Scientist: The target is a ribonuclease H1-like protein from Sitodiplosis mosellana.

Target sequence: MGDWYWEDEGFIVDNDGYVNVWVDGSCLRNGQPGARAGYGVVYDYDHYMNVSAPVKGRATNNAGEIQAATRAIRDCGRTGIEKLRINTDSDFLRASVCDRLPRWERNGFRKVNGDPLANQRDFMELSRALEYNSHMDIEFYHVPAHAGDEYNEEADRLAKEGAMQYRPRYN

Starting binder: MKSKEEKIEEIEELIDEIEQNIKQLKNAIKYAEKLIEKIEENPNDEKVWKRFFKQMAAIAGWIEDLLEDLEKLFKEVEEILEE

Structure prediction before any mutation:
Amino acid sequence: MGDWYWEDEGFIVDNDGYVNVWVDGSCLRNGQPGARAGYGVVYDYDHYMNVSAPVKGRATNNAGEIQAATRAIRDCGRTGIEKLRINTDSDFLRASVCDRLPRWERNGFRKVNGDPLANQRDFMELSRALEYNSHMDIEFYHVPAHAGDEYNEEADRLAKEGAMQYRPRYN
Amino acid sequence: MKSKEEKIEEIEELIDEIEQNIKQLKNAIKYAEKLIEKIEENPNDEKVWKRFFKQMAAIAGWIEDLLEDLEKLFKEVEEILEE
Repeated sequence: MGDWYWEDEGFIVDNDGYVNVWVDGSCLRNGQPGARAGYGVVYDYDHYMNVSAPVKGRATNNAGEIQAATRAIRDCGRTGIEKLRINTDSDFLRASVCDRLPRWERNGFRKVNGDPLANQRDFMELSRALEYNSHMDIEFYHVPAHAGDEYNEEADRLAKEGAMQYRPRYN
Repeated sequence: MKSKEEKIEEIEELIDEIEQNIKQLKNAIKYAEKLIEKIEENPNDEKVWKRFFKQMAAIAGWIEDLLEDLEKLFKEVEEILEE
């Protein structure tokens, strides 16, 4: 017995031992100057490690998705979590990490035509977080766990709160 | 070569990041207090002591992030002052 396991700290843990986190990005899309983006990271309602933050850099939804995942990996690795399931409703994020990232790591995070990826800096930071935490078993899932619907909605709510914290960009 | 406006945006982002890390640090310290309560209940439970040690390491990590952000702030401002 005697397992300090993450349920005791309020994390939601799957039968196979993965700590769950729900991540989301949000961009207030009025189609106007002053677009604002944020991201949310949820472990459970009111969990002490939950995050609601503005996006760094240009305000896009995809930046929020990537930055949320990066935050989750860094915070969980720092805390000592070794098995992490990142739940996202973003096919973009999951496909980018699962199918494209190794190639991007080799080519400097560039498109086929040689130009930098739109989210080059964001993917570089995510890649760095994964490398720093290479001891972690990290899975990206599009399908929510048993309680995932509620937590996807909470991650969206925190992402929107984060977007409201976004400072206007000059120019 | 960054414009002055781009440098100001980076400074504002660093300030926001510092505020976020302070929030996370405060929450991590509050959880460390809860771990002390668990230790008081079972002082011989090595798993709780190990978890507390790891929480101390996590707190140190938040502090390191704050110092790194402050260093970046100094760099950005120095570049403005020198140009």

All structures and binding effects here are inferred by computation, not observed.

What do the binder substitutions Glu12Tyr and Gly61Tyr do? Glu12 rests against target Arg167, and Gly61 grazes target Arg78.

Colleague: The variant is predicted to bind worse. The tyrosines meet those same arginines, but losing an acid beside Arg167 may cost attraction.

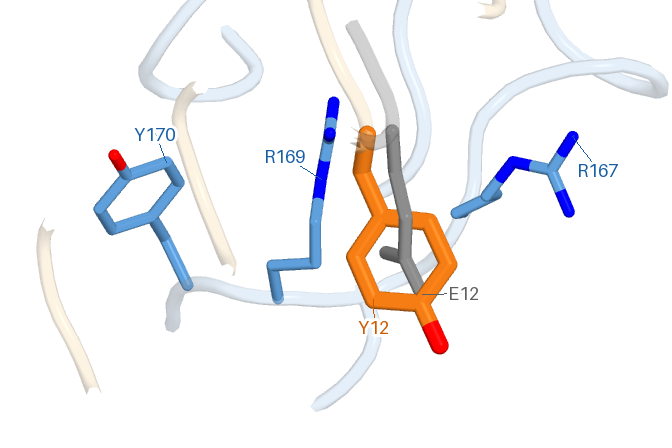
Glu12Tyr with target Arg167, Arg169 and Tyr170, showing the old side chain gray, the new orange and target residues blue. Only one of the repeated predictions is pictured each time, with dashes for its possible hydrogen bonds; the text goes by what most predictions agree on, which may be fewer bonds.

Scientist: And Ile8Gln with Ala28Lys? Ile8 has no lasting contact; Ala28 brushes target Tyr48.

Colleague: Predicted binding is far worse. No reliable placement emerges, leaving the cause unclear, though lysine might crowd Tyr48.

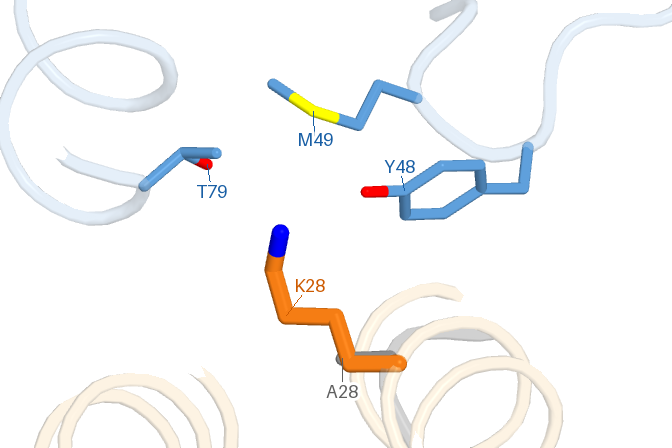
Ala28Lys with target Tyr48, Met49 and Thr79.

Scientist: What about Arg51His with Gly61Arg? Arg51 lies against target Trp4 and Trp6 and salt-bridges target Glu9; Gly61 borders target Arg78.

Colleague: This is predicted to bind far worse, with no dependable pose. Histidine probably forfeits the bridge, and the new arginine may repel Arg78.

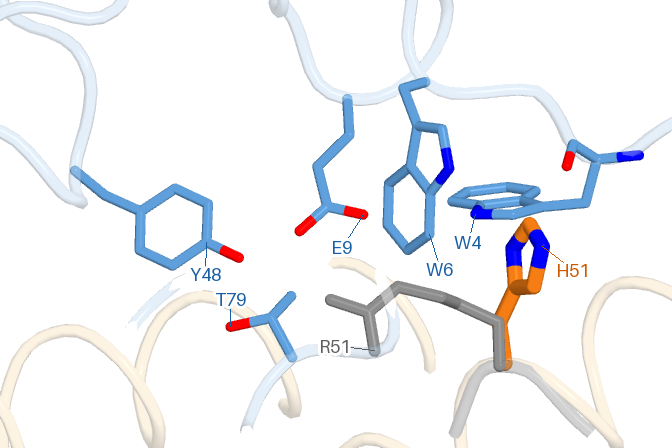
Arg51His, laid onto the baseline's pose, with target Trp4, Trp6 and Glu9.

Scientist: Asp16Trp with Lys23His? Asp16 salt-bridges target Arg167, while Lys23 skims target Ser52.

Colleague: Far worse, by prediction. Neither replacement holds a contact, and binder Gln24 loses its hydrogen bond to target Asp75. Bulky tryptophan may displace the first helix.

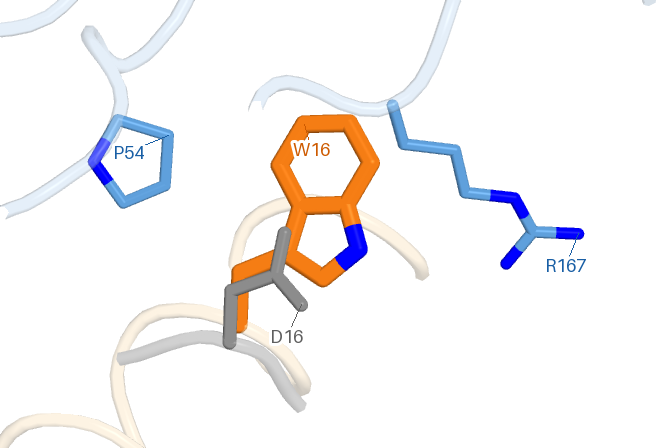
Asp16Trp with target Pro54 and Arg167.

Scientist: Suppose Asp16Ile replaces that bridging acid, and Gln24Thr replaces the glutamine bonded to target Asp75.

Colleague: That is predicted to bind far worse. Ile16 touches target Pro54 and Arg167 without a bridge, and the shorter Thr24 bonds to target Arg71 instead. Either lost polar contact could matter.

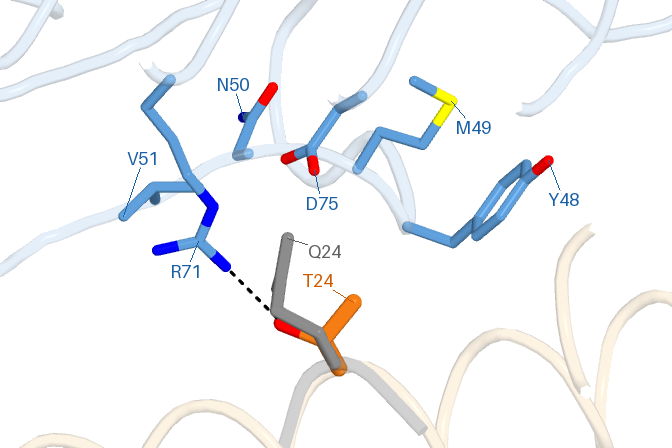
Gln24Thr with target Arg71 and Asp75.

Scientist: How about Glu5Trp with Glu9Asn? Both binder glutamates touch target Tyr170. Glu9 also bonds to its backbone and salt-bridges target Arg169.

Colleague: This variant is predicted to bind better and becomes the baseline. Trp5 lies against Tyr170, while Asn9 keeps the backbone bond without the bridge. Aromatic packing or a compact neutral amide might help.

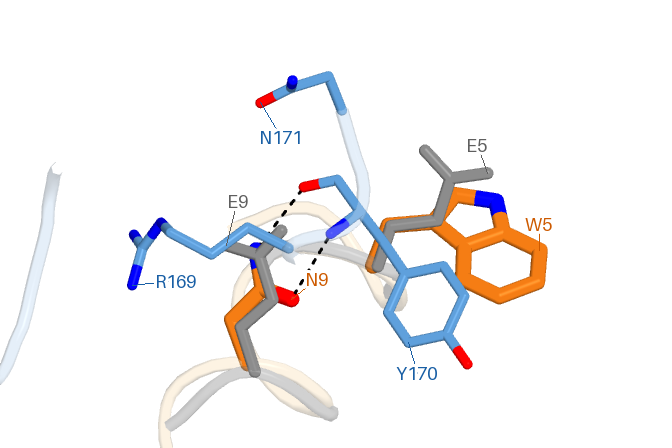
Glu9Asn and Glu5Trp with target Arg169, Tyr170 and Asn171.

Scientist: Lys50Phe with Asp65Glu? Lys50 hardly reaches target Met1; Asp65 pairs with target Arg78.

Colleague: Predicted binding is about the same, so neither is kept. Phe50 meets Met1, and Glu65 bridges target Arg71 and Arg78. Lost packing by binder Leu35 and Lys54 may offset that.

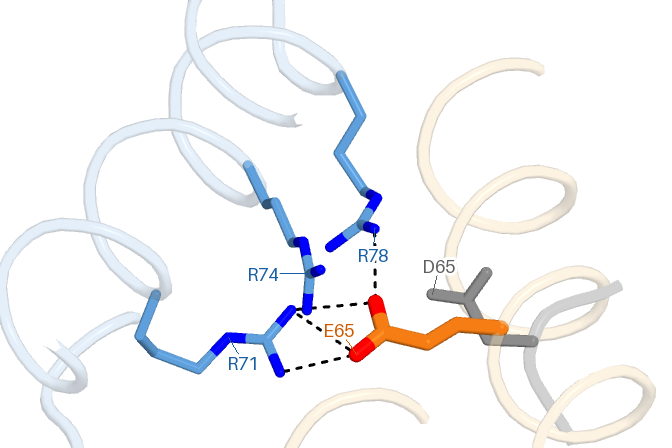
Asp65Glu with target Arg71, Arg74 and Arg78.

Scientist: What of Gln20Val with Gly61Glu? Gln20 rests on target Ala53, and Gly61 grazes target Arg78.

Colleague: The pair is predicted to bind better and joins the baseline. Glu61 salt-bridges Arg78, a plausible benefit of complementary charge. Val20 makes only glancing contact, but may let the helix settle: binder Glu17 switches from target Lys56 to Arg71, and binder Glu19 bridges target Arg167.

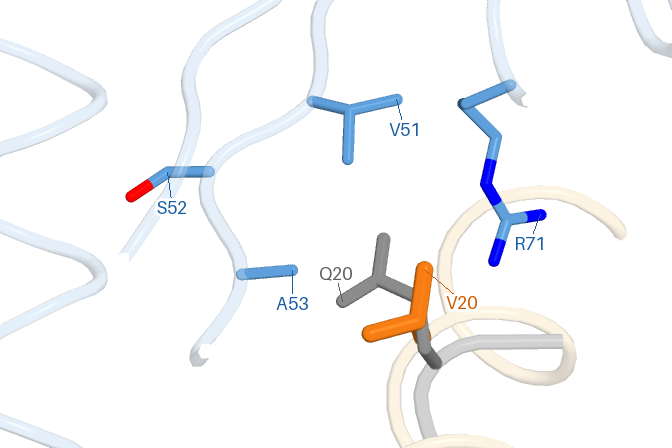
Gln20Val with target Val51, Ala53 and Arg71.

Scientist: Val20Ile with Arg51His? Val20 skims target Val51, Ala53 and Arg71; Arg51 engages target Met1, Trp4, Trp6 and Glu9.

Colleague: The prediction is far worse binding. Ile20 reaches Ala53, and His51 retains the tryptophans but not the Glu9 bridge. Both variants with this histidine suffer, suggesting that arginine's charge and reach matter.

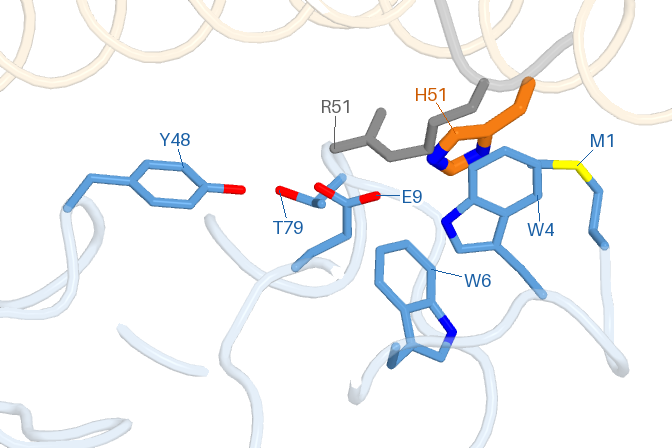
Arg51His with target Trp4, Trp6 and Glu9.

Scientist: And Trp62Tyr with Asp65Glu? Trp62 covers target Asp75 and Arg78, which Asp65 bridges.

Colleague: Predicted binding hardly changes, and the baseline stays. Tyr62 hydrogen-bonds Asp75 and touches Arg78, while Glu65 keeps the bridge, so both apparently fill the old roles.

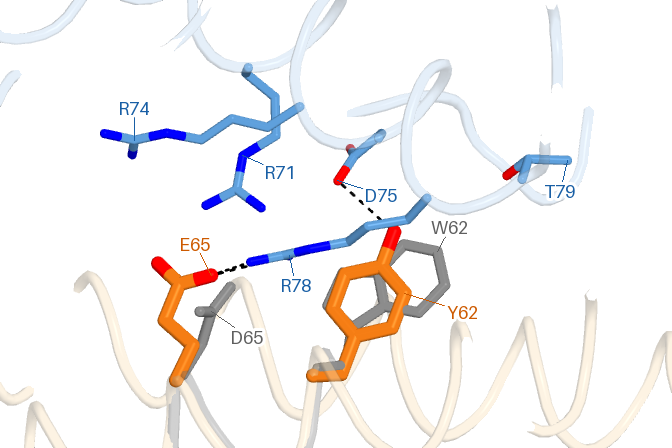
Trp62Tyr and Asp65Glu with target Asp75 and Arg78.

Scientist: What if that tryptophan changes through Trp62Arg, alongside Glu13Thr? Glu13 touches target Lys56, bonds to target Gly57's backbone and bridges target Arg121 and Arg169.

Colleague: It is predicted to bind similarly and is not kept. Thr13 retains only Lys56. Arg62 bridges target Asp75, perhaps compensating, although it sits near the target's positive Arg78.

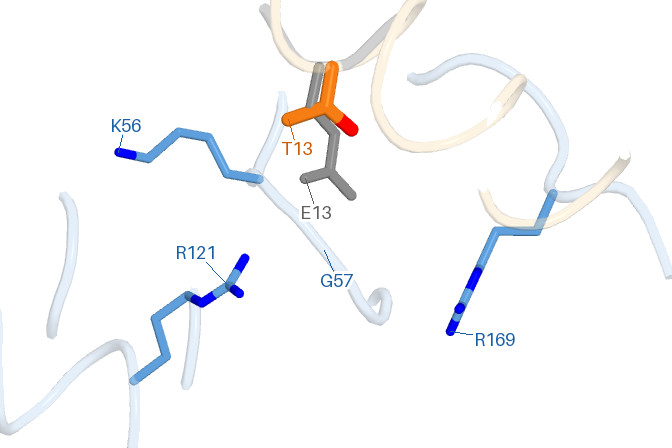
Glu13Thr with target Lys56, Gly57, Arg121 and Arg169.

Scientist: Val20Ala with Glu61Ile? Val20 touches the target lightly, and Glu61 bridges target Arg78.

Colleague: This is predicted to bind far worse. Ile61 touches Arg78 but cannot pair with its charge. Ala20 grazes target Arg71, whose bonds to binder Glu17 and Asn21 disappear. Either site could be responsible.

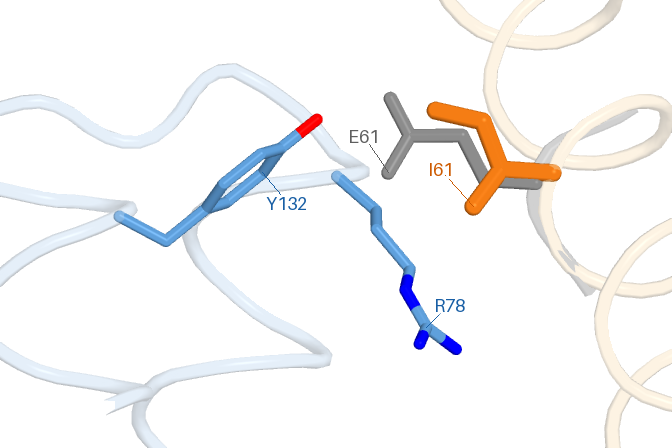
Glu61Ile with target Arg78 and Tyr132.

Scientist: How about Lys54Glu with Asp65Gln? Lys54 lies against target Met1, Thr79 and Gly80; Asp65 bridges target Arg78.

Colleague: Worse binding is predicted. Glu54 has no stable contact, and Gln65 hydrogen-bonds Arg78 without a charge. Lost packing and weaker attraction may both contribute.

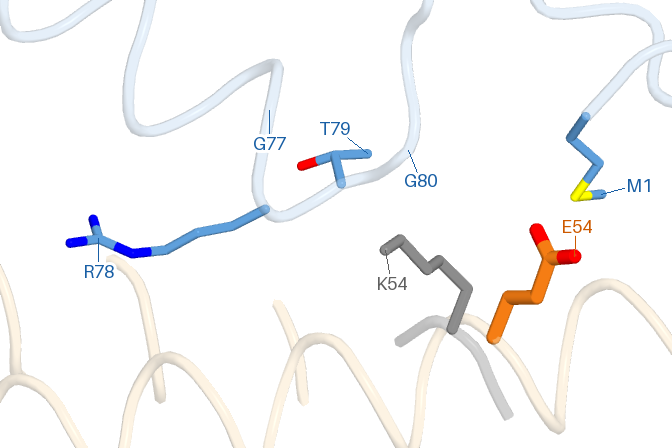
Lys54Glu with target Met1, Thr79 and Gly80.

Scientist: Asn9Trp with Asp16Ile? Asn9 touches target Arg169 and bonds to target Tyr170's backbone; Asp16 touches target Pro54 and bridges target Arg167.

Colleague: The prediction is about level, leaving the baseline in place. Trp9 meets target Arg169 and Asn171, and Ile16 keeps Pro54. Packing may compensate for the polar losses, so the Asp16 bridge seems dispensable here.

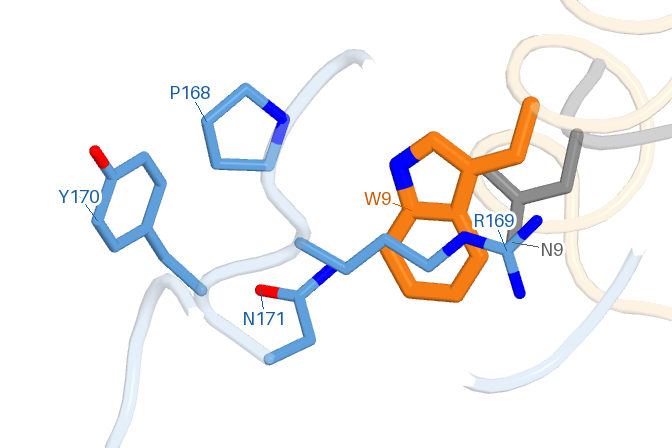
Asn9Trp with target Arg169, Tyr170 and Asn171.

Scientist: Suppose Asn9Leu replaces that backbone-bonding amide, with Ala58Glu where alanine rests on target Arg78.

Colleague: That variant is predicted to bind far worse. Leu9 keeps only target Arg169, and binder Trp5 loses its packing. Similar losses are tolerated with Trp9, so Glu58, touching Arg78 without bridging it, may be a poor fit.

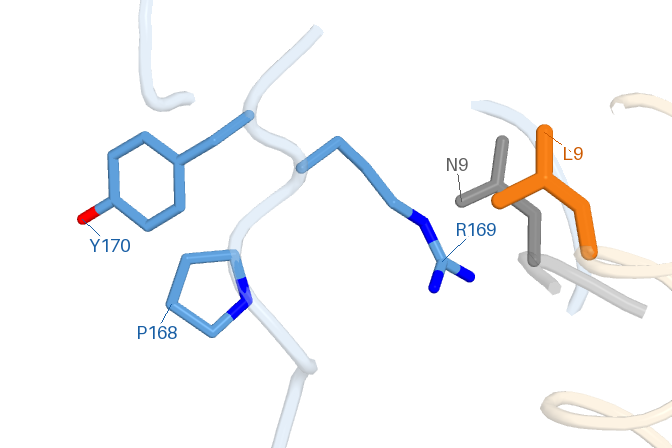
Asn9Leu with target Pro168, Arg169 and Tyr170.

Scientist: Asn9Arg with Val48Thr? Asn9 holds target Arg169 and Tyr170; Val48 leans on target Trp4.

Colleague: Predicted binding is much the same, and neither carries forward. Thr48 scarcely reaches Trp4. Arg9 bonds to target Tyr166 and the backbone of target Arg167, possibly balancing repulsion from Arg169.

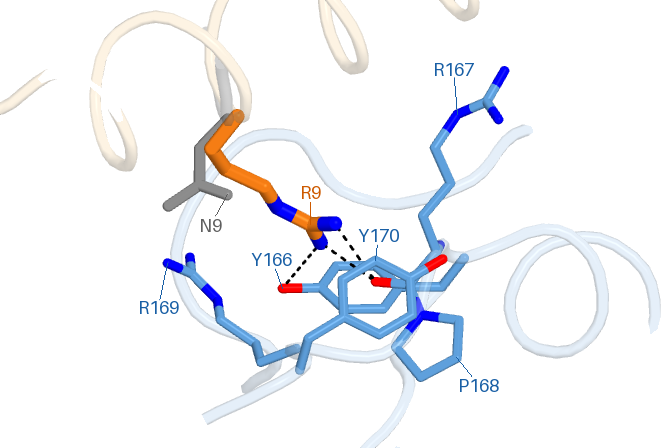
Asn9Arg with target Tyr166, Arg167 and Arg169.

Scientist: What about Asn21Asp with Gln24Thr? Asn21 bonds to target Arg71. Gln24 touches target Val51 and bonds to the target's Asp75 and Met49 backbone.

Colleague: They are predicted to bind worse. Asp21 loses contact, and Thr24 bonds only to Arg71. Threonine again seems too short to replace glutamine, though it never appears alone.

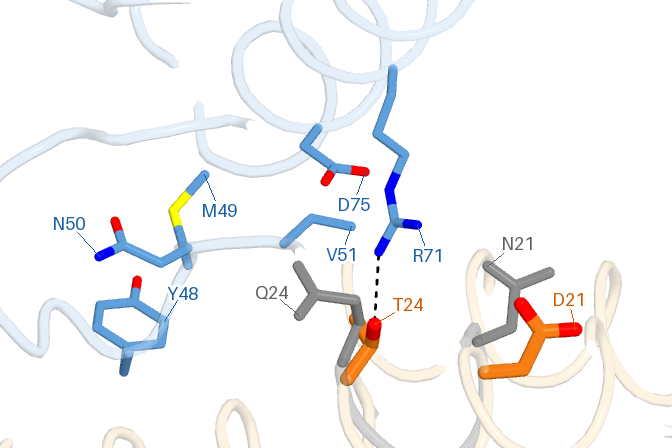
Gln24Thr and Asn21Asp with target Met49, Val51, Arg71 and Asp75.

Scientist: Trp5Glu with Glu68Ser? Trp5 lies against target Tyr170 and Asn171; Glu68 has no steady partner.

Colleague: Little change is predicted, so the baseline stands. Glu5 still touches Tyr170, and binder Asp16 gains a bridge to target Arg169. Tryptophan therefore appears optional.

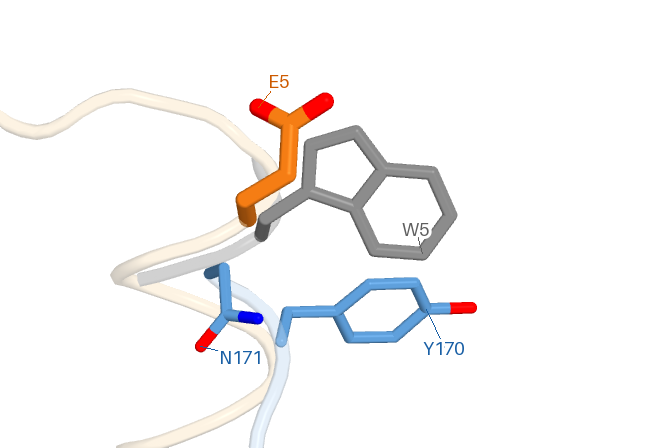
Trp5Glu with target Tyr170 and Asn171.

Scientist: Which design is best overall?

Colleague: The one carrying Glu5Trp, Glu9Asn, Gln20Val and Gly61Glu. It is predicted to bind far better than the start, with a confidently modelled interface.

Final binder: MKSKWEKINEIEELIDEIEVNIKQLKNAIKYAEKLIEKIEENPNDEKVWKRFFKQMAAIAEWIEDLLEDLEKLFKEVEEILEE

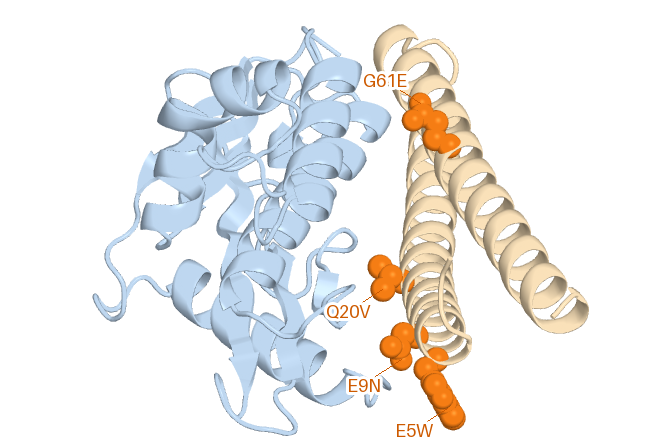
The final complex, with target pale blue, binder pale orange and side chains that differ from the start as orange spheres.

Scientist: What does this target want from a binder?

Colleague: Substitutions come in pairs, so individual roles are inferred. On the binder's second helix, the predictions favor acids at 61 and 65 around target Arg78, and arginine at 51 against target Trp4, Trp6 and Glu9. They also favor keeping binder Lys54 and a small Ala58, while position 62 accepts tryptophan, tyrosine or arginine.

On the first helix, they favor amides at 21 and 24 for bonding to target Arg71 and Asp75, with valine at 20. Binder positions 5, 9 and 13 look more flexible.

The main things they suggest avoiding in the binder are histidine at 51, threonine at 24, and positive or hydrophobic side chains at 61. More tentatively, they disfavor tryptophan at 16, lysine at 28 and glutamate at 58.